Client: The target is the Mlr4354 like protein from an unclassified Sphingomonas: MRRPAILTTMMLAPCLIAASGPQSIGQFGRWGAFRAADGASCYAIAQPSRSGREDGAYLTISSWPARRLVRQIHVRFRGVPADGAVLSIGERRFPLATNSADGWPASPADGRRIARLVREGGTLRITARIGGRRISDTYALAGAPSAIDAADLACLRER

My starting minibinder is: NKQKELRKFRESMLRRFRPFLEALEEAEEEGEDGEDERKAILKKFVSSKEFKQAKKEFEDLLKKNFDPNDPLVKNIRELFDNLEEAAKQ

The predicted pose of the binder on its target:
Amino acid sequence: MRRPAILTTMMLAPCLIAASGPQSIGQFGRWGAFRAADGASCYAIAQPSRSGREDGAYLTISSWPARRLVRQIHVRFRGVPADGAVLSIGERRFPLATNSADGWPASPADGRRIARLVREGGTLRITARIGGRRISDTYALAGAPSAIDAADLACLRER
Amino acid sequence: NKQKELRKFRESMLRRFRPFLEALEEAEEEGEDGEDERKAILKKFVSSKEFKQAKKEFEDLLKKNFDPNDPLVKNIRELFDNLEEAAKQ
């Protein structure tokens, strides 16, 4: 005589469908600020301003309180870049480490420099070779300092 | 209009808070070695004239018949609440 194993399905918290994604903190020009859906991070995000405004490309600057990480830079390319992806702000150029369609500063020191330059405003440019084409995605930095600050404040209450 | 006023206030508040946020970032870069400094910066800022003035301006702005349930009002209030709660740690 065997009892069926009763998988007590945890009573699903009511499907709060309206809250199934990241929580918006605010919009600052072309920059949005969000708390991640899993609560692990807060971030500022923008899409490219023009040309290469393909779906899927974006730039984030995030904080991860439990990991004690701030101002982490992440680039999502619109495709898989060949070697030599670069982030530029003004005359400053920073090589990106890449994996698939994702990129990051090549070192923590570069990440800190980029984060400081973003607060100075202007334009950030991502250049890469994707599908045999040289791609240049431009991000306006107006609003980025405010979006970053709003995201940082949203995650401020931590352990 | 009232939405535009709230957005202008938020932008102004964040701009005025930026030096504090930059100081906080510098302390965070020191990891656990910077934890005491981080807490001191938070407590000093929440007690500061700058913070108190911004909070008073927000409360005065709300007296102009803003909906307290407006998402933008809630977002701005959350920013003040987060600072005050963080300073209690």

Consultant: Every structure and outcome here is a model's prediction, untested by experiment.

Client: I'm worried that serine in place of the binder's Glu11 might wreck binding. Should I be?

Consultant: No, it seems to leave predicted binding alone. Glu11, in helix 1, hydrogen-bonds to the target's Ser146, while serine only grazes the target's Phe28. That bond looks dispensable.

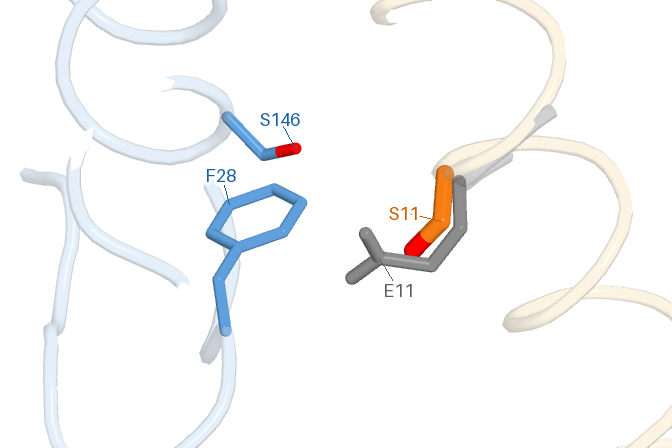
Serine in place of Glu11 near Phe28 and Ser146, with the old side chain gray, the new one orange and target residues blue. These views use one predicted model apiece and draw its polar contacts as dashes; the discussion ignores those that don't recur across predictions.

Client: Might tyrosine in place of Glu22 be expected to bind more poorly?

Consultant: No, binding should be similar. Either helix 1 side chain rests against the target's Arg119, so the ring offers no evident advantage.

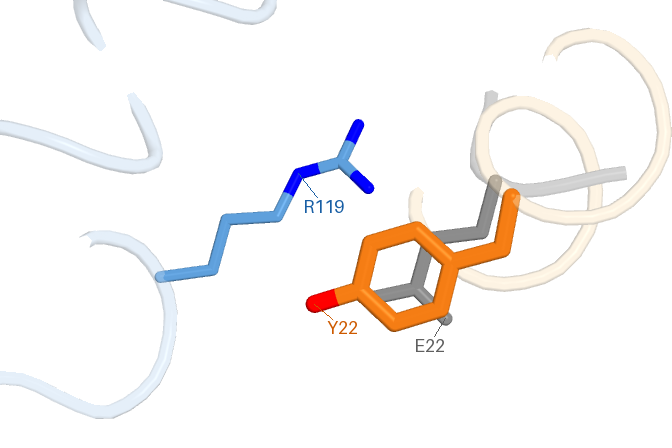
Tyrosine in place of Glu22, beside the target's Arg119.

Client: Does valine in place of Leu14, with asparagine in place of Glu78, outperform the current lead?

Consultant: No, it is predicted to underperform badly, with no reliable docking. Leu14 sits against the target's Phe28 and Ser146, and Glu78, in helix 4, forms a salt bridge with the target's Arg35. Lost hydrophobic reach, lost charge or both could be responsible.

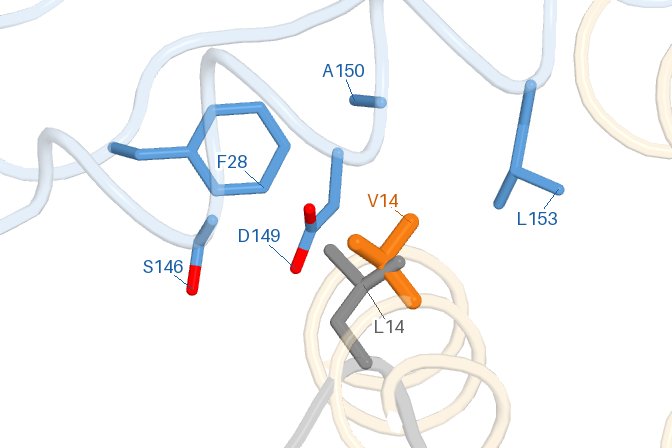
Valine in place of Leu14, with the target's Phe28, Ser146, Asp149, Ala150 and Leu153.

Client: Should I worry about phenylalanine in place of Ala86?

Consultant: Yes, binding is predicted to worsen sharply, and the binder's placement becomes uncertain. Ala86, in helix 4, nestles against the target's Leu156, where a rigid ring may not fit.

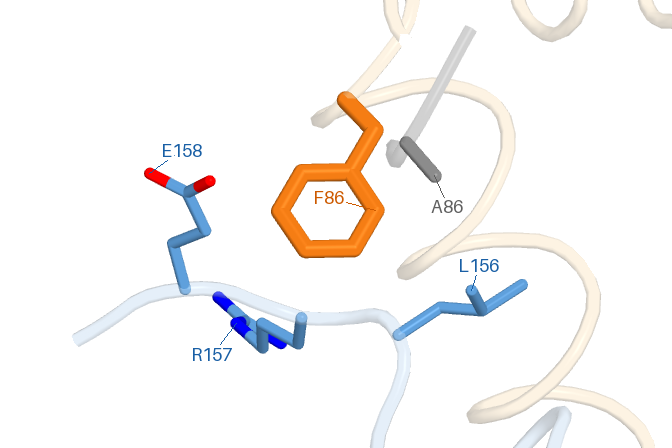
Phenylalanine in place of Ala86, near the target's Leu156, Arg157 and Glu158.

Client: Might glutamine in place of Arg18, with aspartate in place of Glu32, bind more poorly?

Consultant: Yes, poorer binding is expected. Glutamine removes a like-charge pairing with the target's Arg119 and leans on it instead, but loses Arg18's contact with the target's Pro145. In helix 2, Asp32 turns a glancing contact with the target's Arg68 into a salt bridge. The charges look improved, so they don't explain the decline.

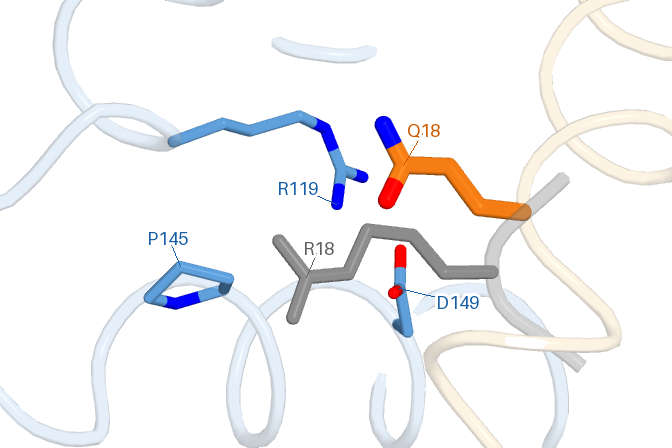
Glutamine in place of Arg18, with the target's Arg119, Pro145 and Asp149.

Client: Is it correct that phenylalanine in place of Glu11, with tyrosine in place of Leu21, beats the current lead?

Consultant: No, it is predicted to fall far behind, without a dependable pose. Glu11's hydrogen bond already looked optional, while Leu21 lies against Asp149 and Leu153 on a target helix. Either ring might crowd the interface.

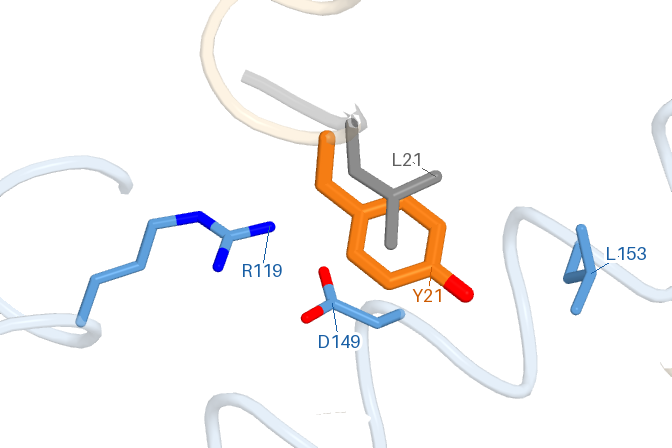
Tyrosine in place of Leu21, with the target's Arg119, Asp149 and Leu153.

Client: Could tryptophan in place of Asn82 wreck binding?

Consultant: Yes, predicted binding drops steeply, and no convincing complex emerges. From helix 4, Asn82 hydrogen-bonds to the target's backbone at Leu153 and Ala154 and touches its Arg157. Tryptophan is probably too bulky for so close an approach.

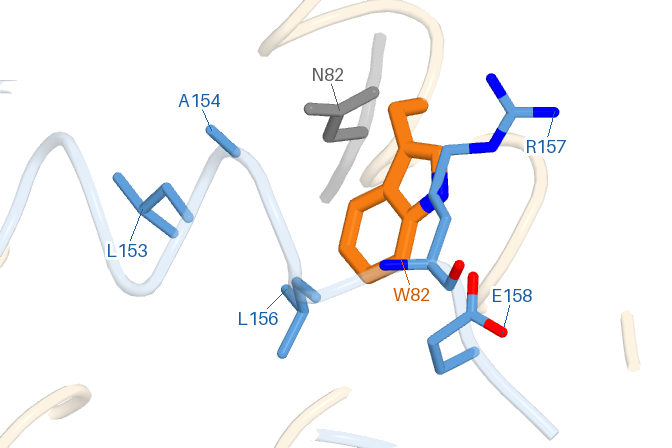
Tryptophan in place of Asn82, laid onto the earlier pose near the target's Leu153, Ala154 and Arg157.

Client: Would you expect poorer binding with alanine in place of Glu25?

Consultant: No, it should bind far better, and it becomes the current lead. Glu25, in helix 1, forms a salt bridge with Arg71 on a target loop. Alanine keeps only the packing, and the binder's Arg18 now settles against the target's Arg119. Perhaps the smaller side chain lets the helix seat better.

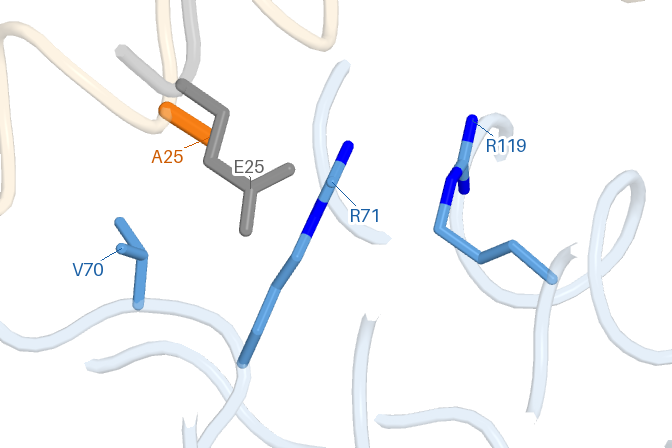
Alanine in place of Glu25, with the target's Val70, Arg71 and Arg119.

Client: Does glutamine in place of Arg7 outperform that design?

Consultant: No, predicted performance is on par. Neither side chain at this helix 1 position keeps a lasting hold on the target. Ala25 loses touch with the target's Arg71, at no apparent cost.

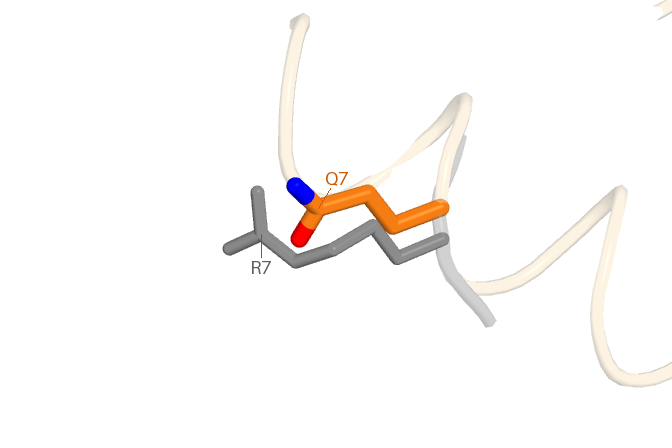
Glutamine in place of Arg7, with no target residue close enough to draw.

Client: I'm worried about aspartate in place of Glu22. Should I be?

Consultant: No, it should enhance binding, and it joins Ala25 in the current lead. With Ala25 present, Glu22 forms salt bridges with the target's Arg71 and Arg119. Aspartate keeps these but stops packing against Arg119. A shorter, less flexible acid may pair with them more economically.

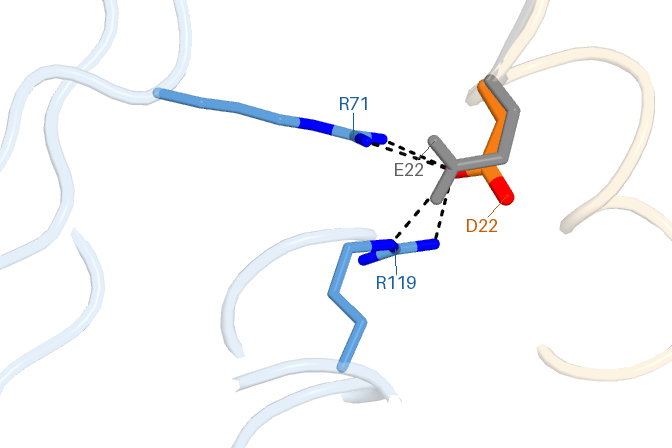
Aspartate in place of Glu22, with the target's Arg71 and Arg119.

Client: Might leucine in place of Ala86 bind more poorly?

Consultant: No, binding should be similar. Leucine extends alanine's contact with the target's Leu156 to Arg157 and Glu158, but the binder's Asn82 loses its hydrogen bonds to the target backbone. Gains and losses may cancel, with leucine fitting more readily than phenylalanine.

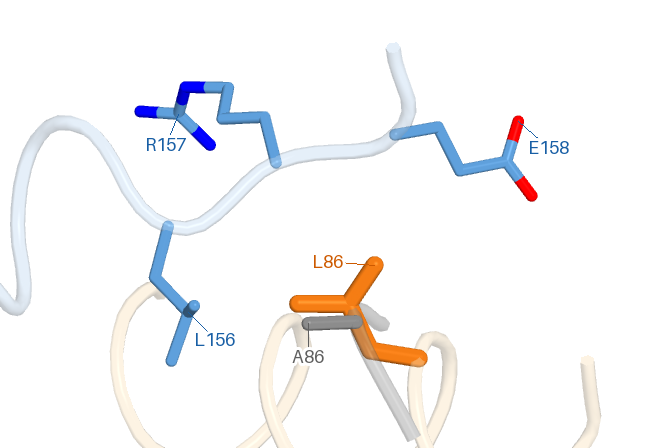
Leucine in place of Ala86, with the target's Leu156, Arg157 and Glu158.

Client: Is lysine in place of Leu14, with aspartate in place of Arg38, an improvement?

Consultant: No, it is predicted to do far worse, with no trustworthy binding position. Arg38, in helix 2, touches the target's like-charged Arg159, so an acid there seems reasonable. Leu14 lies against the target's Phe28, Ser146 and Asp149. Burying a charge there is the likelier problem, though neither edit appears alone.

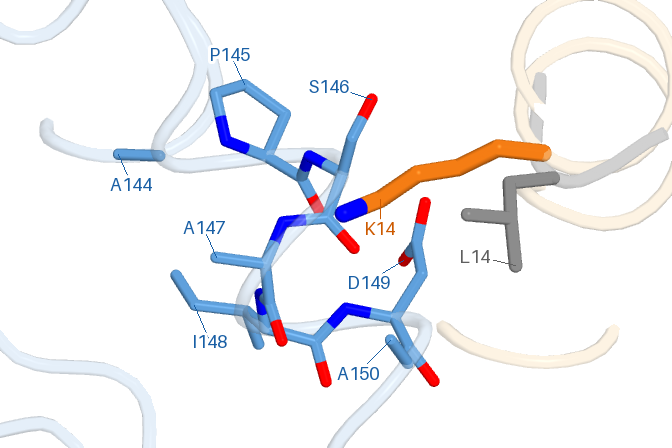
Lysine in place of Leu14, laid onto the earlier pose near the target's Ser146, Asp149 and Ala150.

Client: Should aspartate in place of Glu35 worry me?

Consultant: No, predicted binding holds steady. The binder's Glu35, in helix 2, forms salt bridges with the target's Arg68 and Arg159. Aspartate reaches only Arg68, which apparently suffices.

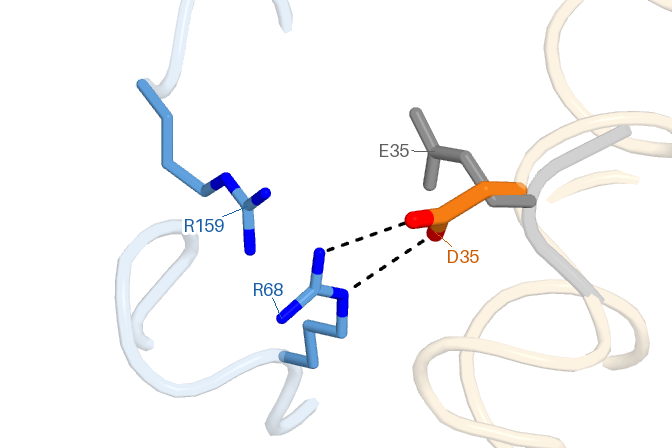
Aspartate in place of Glu35, with the target's Arg68 and Arg159.

Client: Might tryptophan in place of Asp22, with tyrosine in place of Leu83, weaken binding?

Consultant: No, it should be comparable. Tryptophan trades aspartate's salt bridges for packing against the target's Arg71, Arg116 and Arg119, and aromatic rings generally pair well with arginine. Tyr83, in helix 4, keeps leucine's contacts with the target's Leu153 and Leu156. One edit could be masking the other.

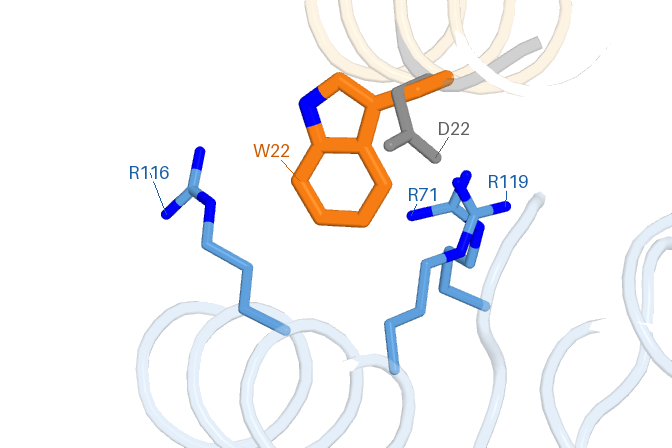
Tryptophan in place of Asp22, with the target's Arg71, Arg116 and Arg119.

Client: Is it correct that phenylalanine in place of Leu21 outperforms the current lead?

Consultant: No, it is predicted to underperform. Both side chains touch the target's Asp149 and Leu153, so the contacts don't explain it. A flat ring may fit less well, consistent with the earlier variant carrying tyrosine here.

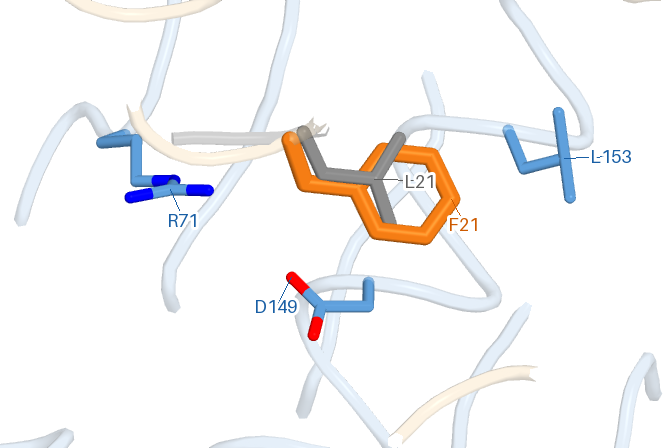
Phenylalanine in place of Leu21, with the target's Arg71, Asp149 and Leu153.

Client: I'm uneasy about glutamine in place of Leu83. Should I be?

Consultant: Yes, binding is predicted to worsen. Glutamine still touches the target's Leu153 and Leu156 and hydrogen-bonds to Leu153's backbone, while the binder's Asn82 loses its own backbone bonds. A polar amide probably suits this greasy patch less well than leucine or tyrosine's ring.

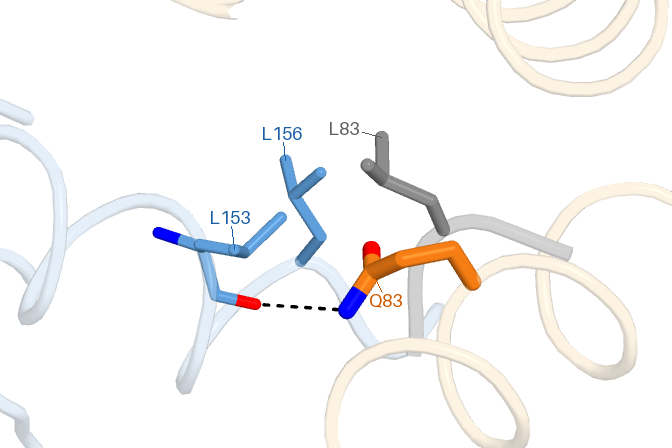
Glutamine in place of Leu83, with the target's Leu153 and Leu156.

Client: Might proline in place of Leu24, with serine in place of Glu35, bind more poorly?

Consultant: Yes, much poorer binding is expected. Proline loses Leu24's faint contact with the target's Leu156 and may distort helix 1. Serine gives up the salt bridges to the target's Arg68 and Arg159, and the binder's Asp22 ends up near the target's like-charged Asp149. Either edit could be responsible.

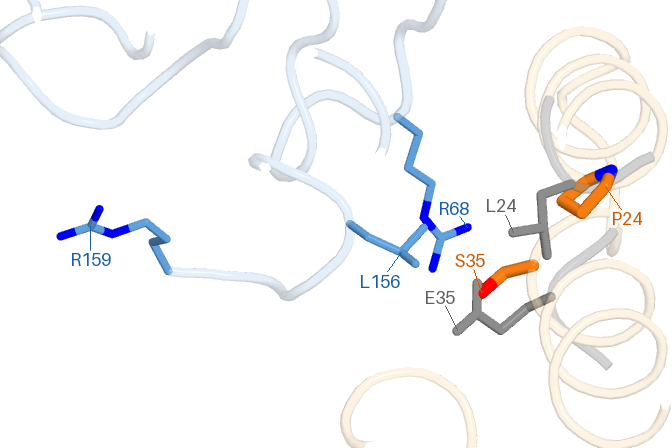
Serine in place of Glu35 and proline in place of Leu24, with the target's Arg68, Leu156 and Arg159.

Client: Does aspartate in place of Glu35, with serine in place of Leu79, beat the current lead?

Consultant: Yes, it is predicted to bind better, and both edits are kept. Asp35 again pairs only with the target's Arg68. Ser79, in helix 4, touches the target's Leu153 as leucine did. The binder's Arg38 leaves the target's like-charged Arg159, while Asn82 loses its bond to the target's Ala154. Since Asp35 alone made no difference, the gain points to serine or the combination, though the contacts don't settle why.

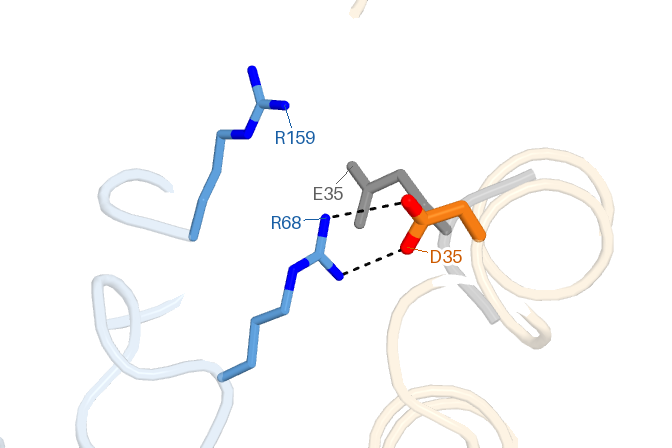
Aspartate in place of Glu35, with the target's Arg68 and Arg159.

Client: Which design is best overall?

Consultant: That one, carrying Asp22, Ala25, Asp35 and Ser79. Its modelled interface is confident, and it is predicted to bind far better than the start: NKQKELRKFRESMLRRFRPFLDALAEAEEEGEDGDDERKAILKKFVSSKEFKQAKKEFEDLLKKNFDPNDPLVKNIRESFDNLEEAAKQ

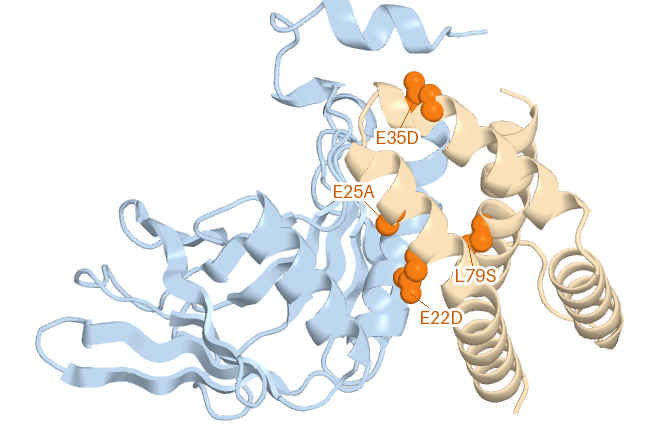
The final complex, with the target pale blue, the binder pale orange and side chains that differ from the start as orange spheres.

Client: What does this target want from a binder?

Consultant: The predictions favor leucines at binder positions 14, 21 and 83, covering the target's Phe28 and its helix from Ser146 to Leu156. Beside them, they favor compact Asn82 against the target backbone, alanine or leucine at 86, and small side chains at 25 and probably 79. Facing the target's arginines, they favor aspartate at 22 for Arg71 and Arg119 and an acid at 35 for Arg68, with Glu78 retained opposite the target's Arg35.

They disfavor aromatic rings at 21, 82 and 86 and a polar amide at 83. Replacing Leu14 or putting proline at 24 also looks risky, though those edits only appear in pairs. An extra salt bridge is no guarantee: the largest predicted gain comes from an edit that removes one.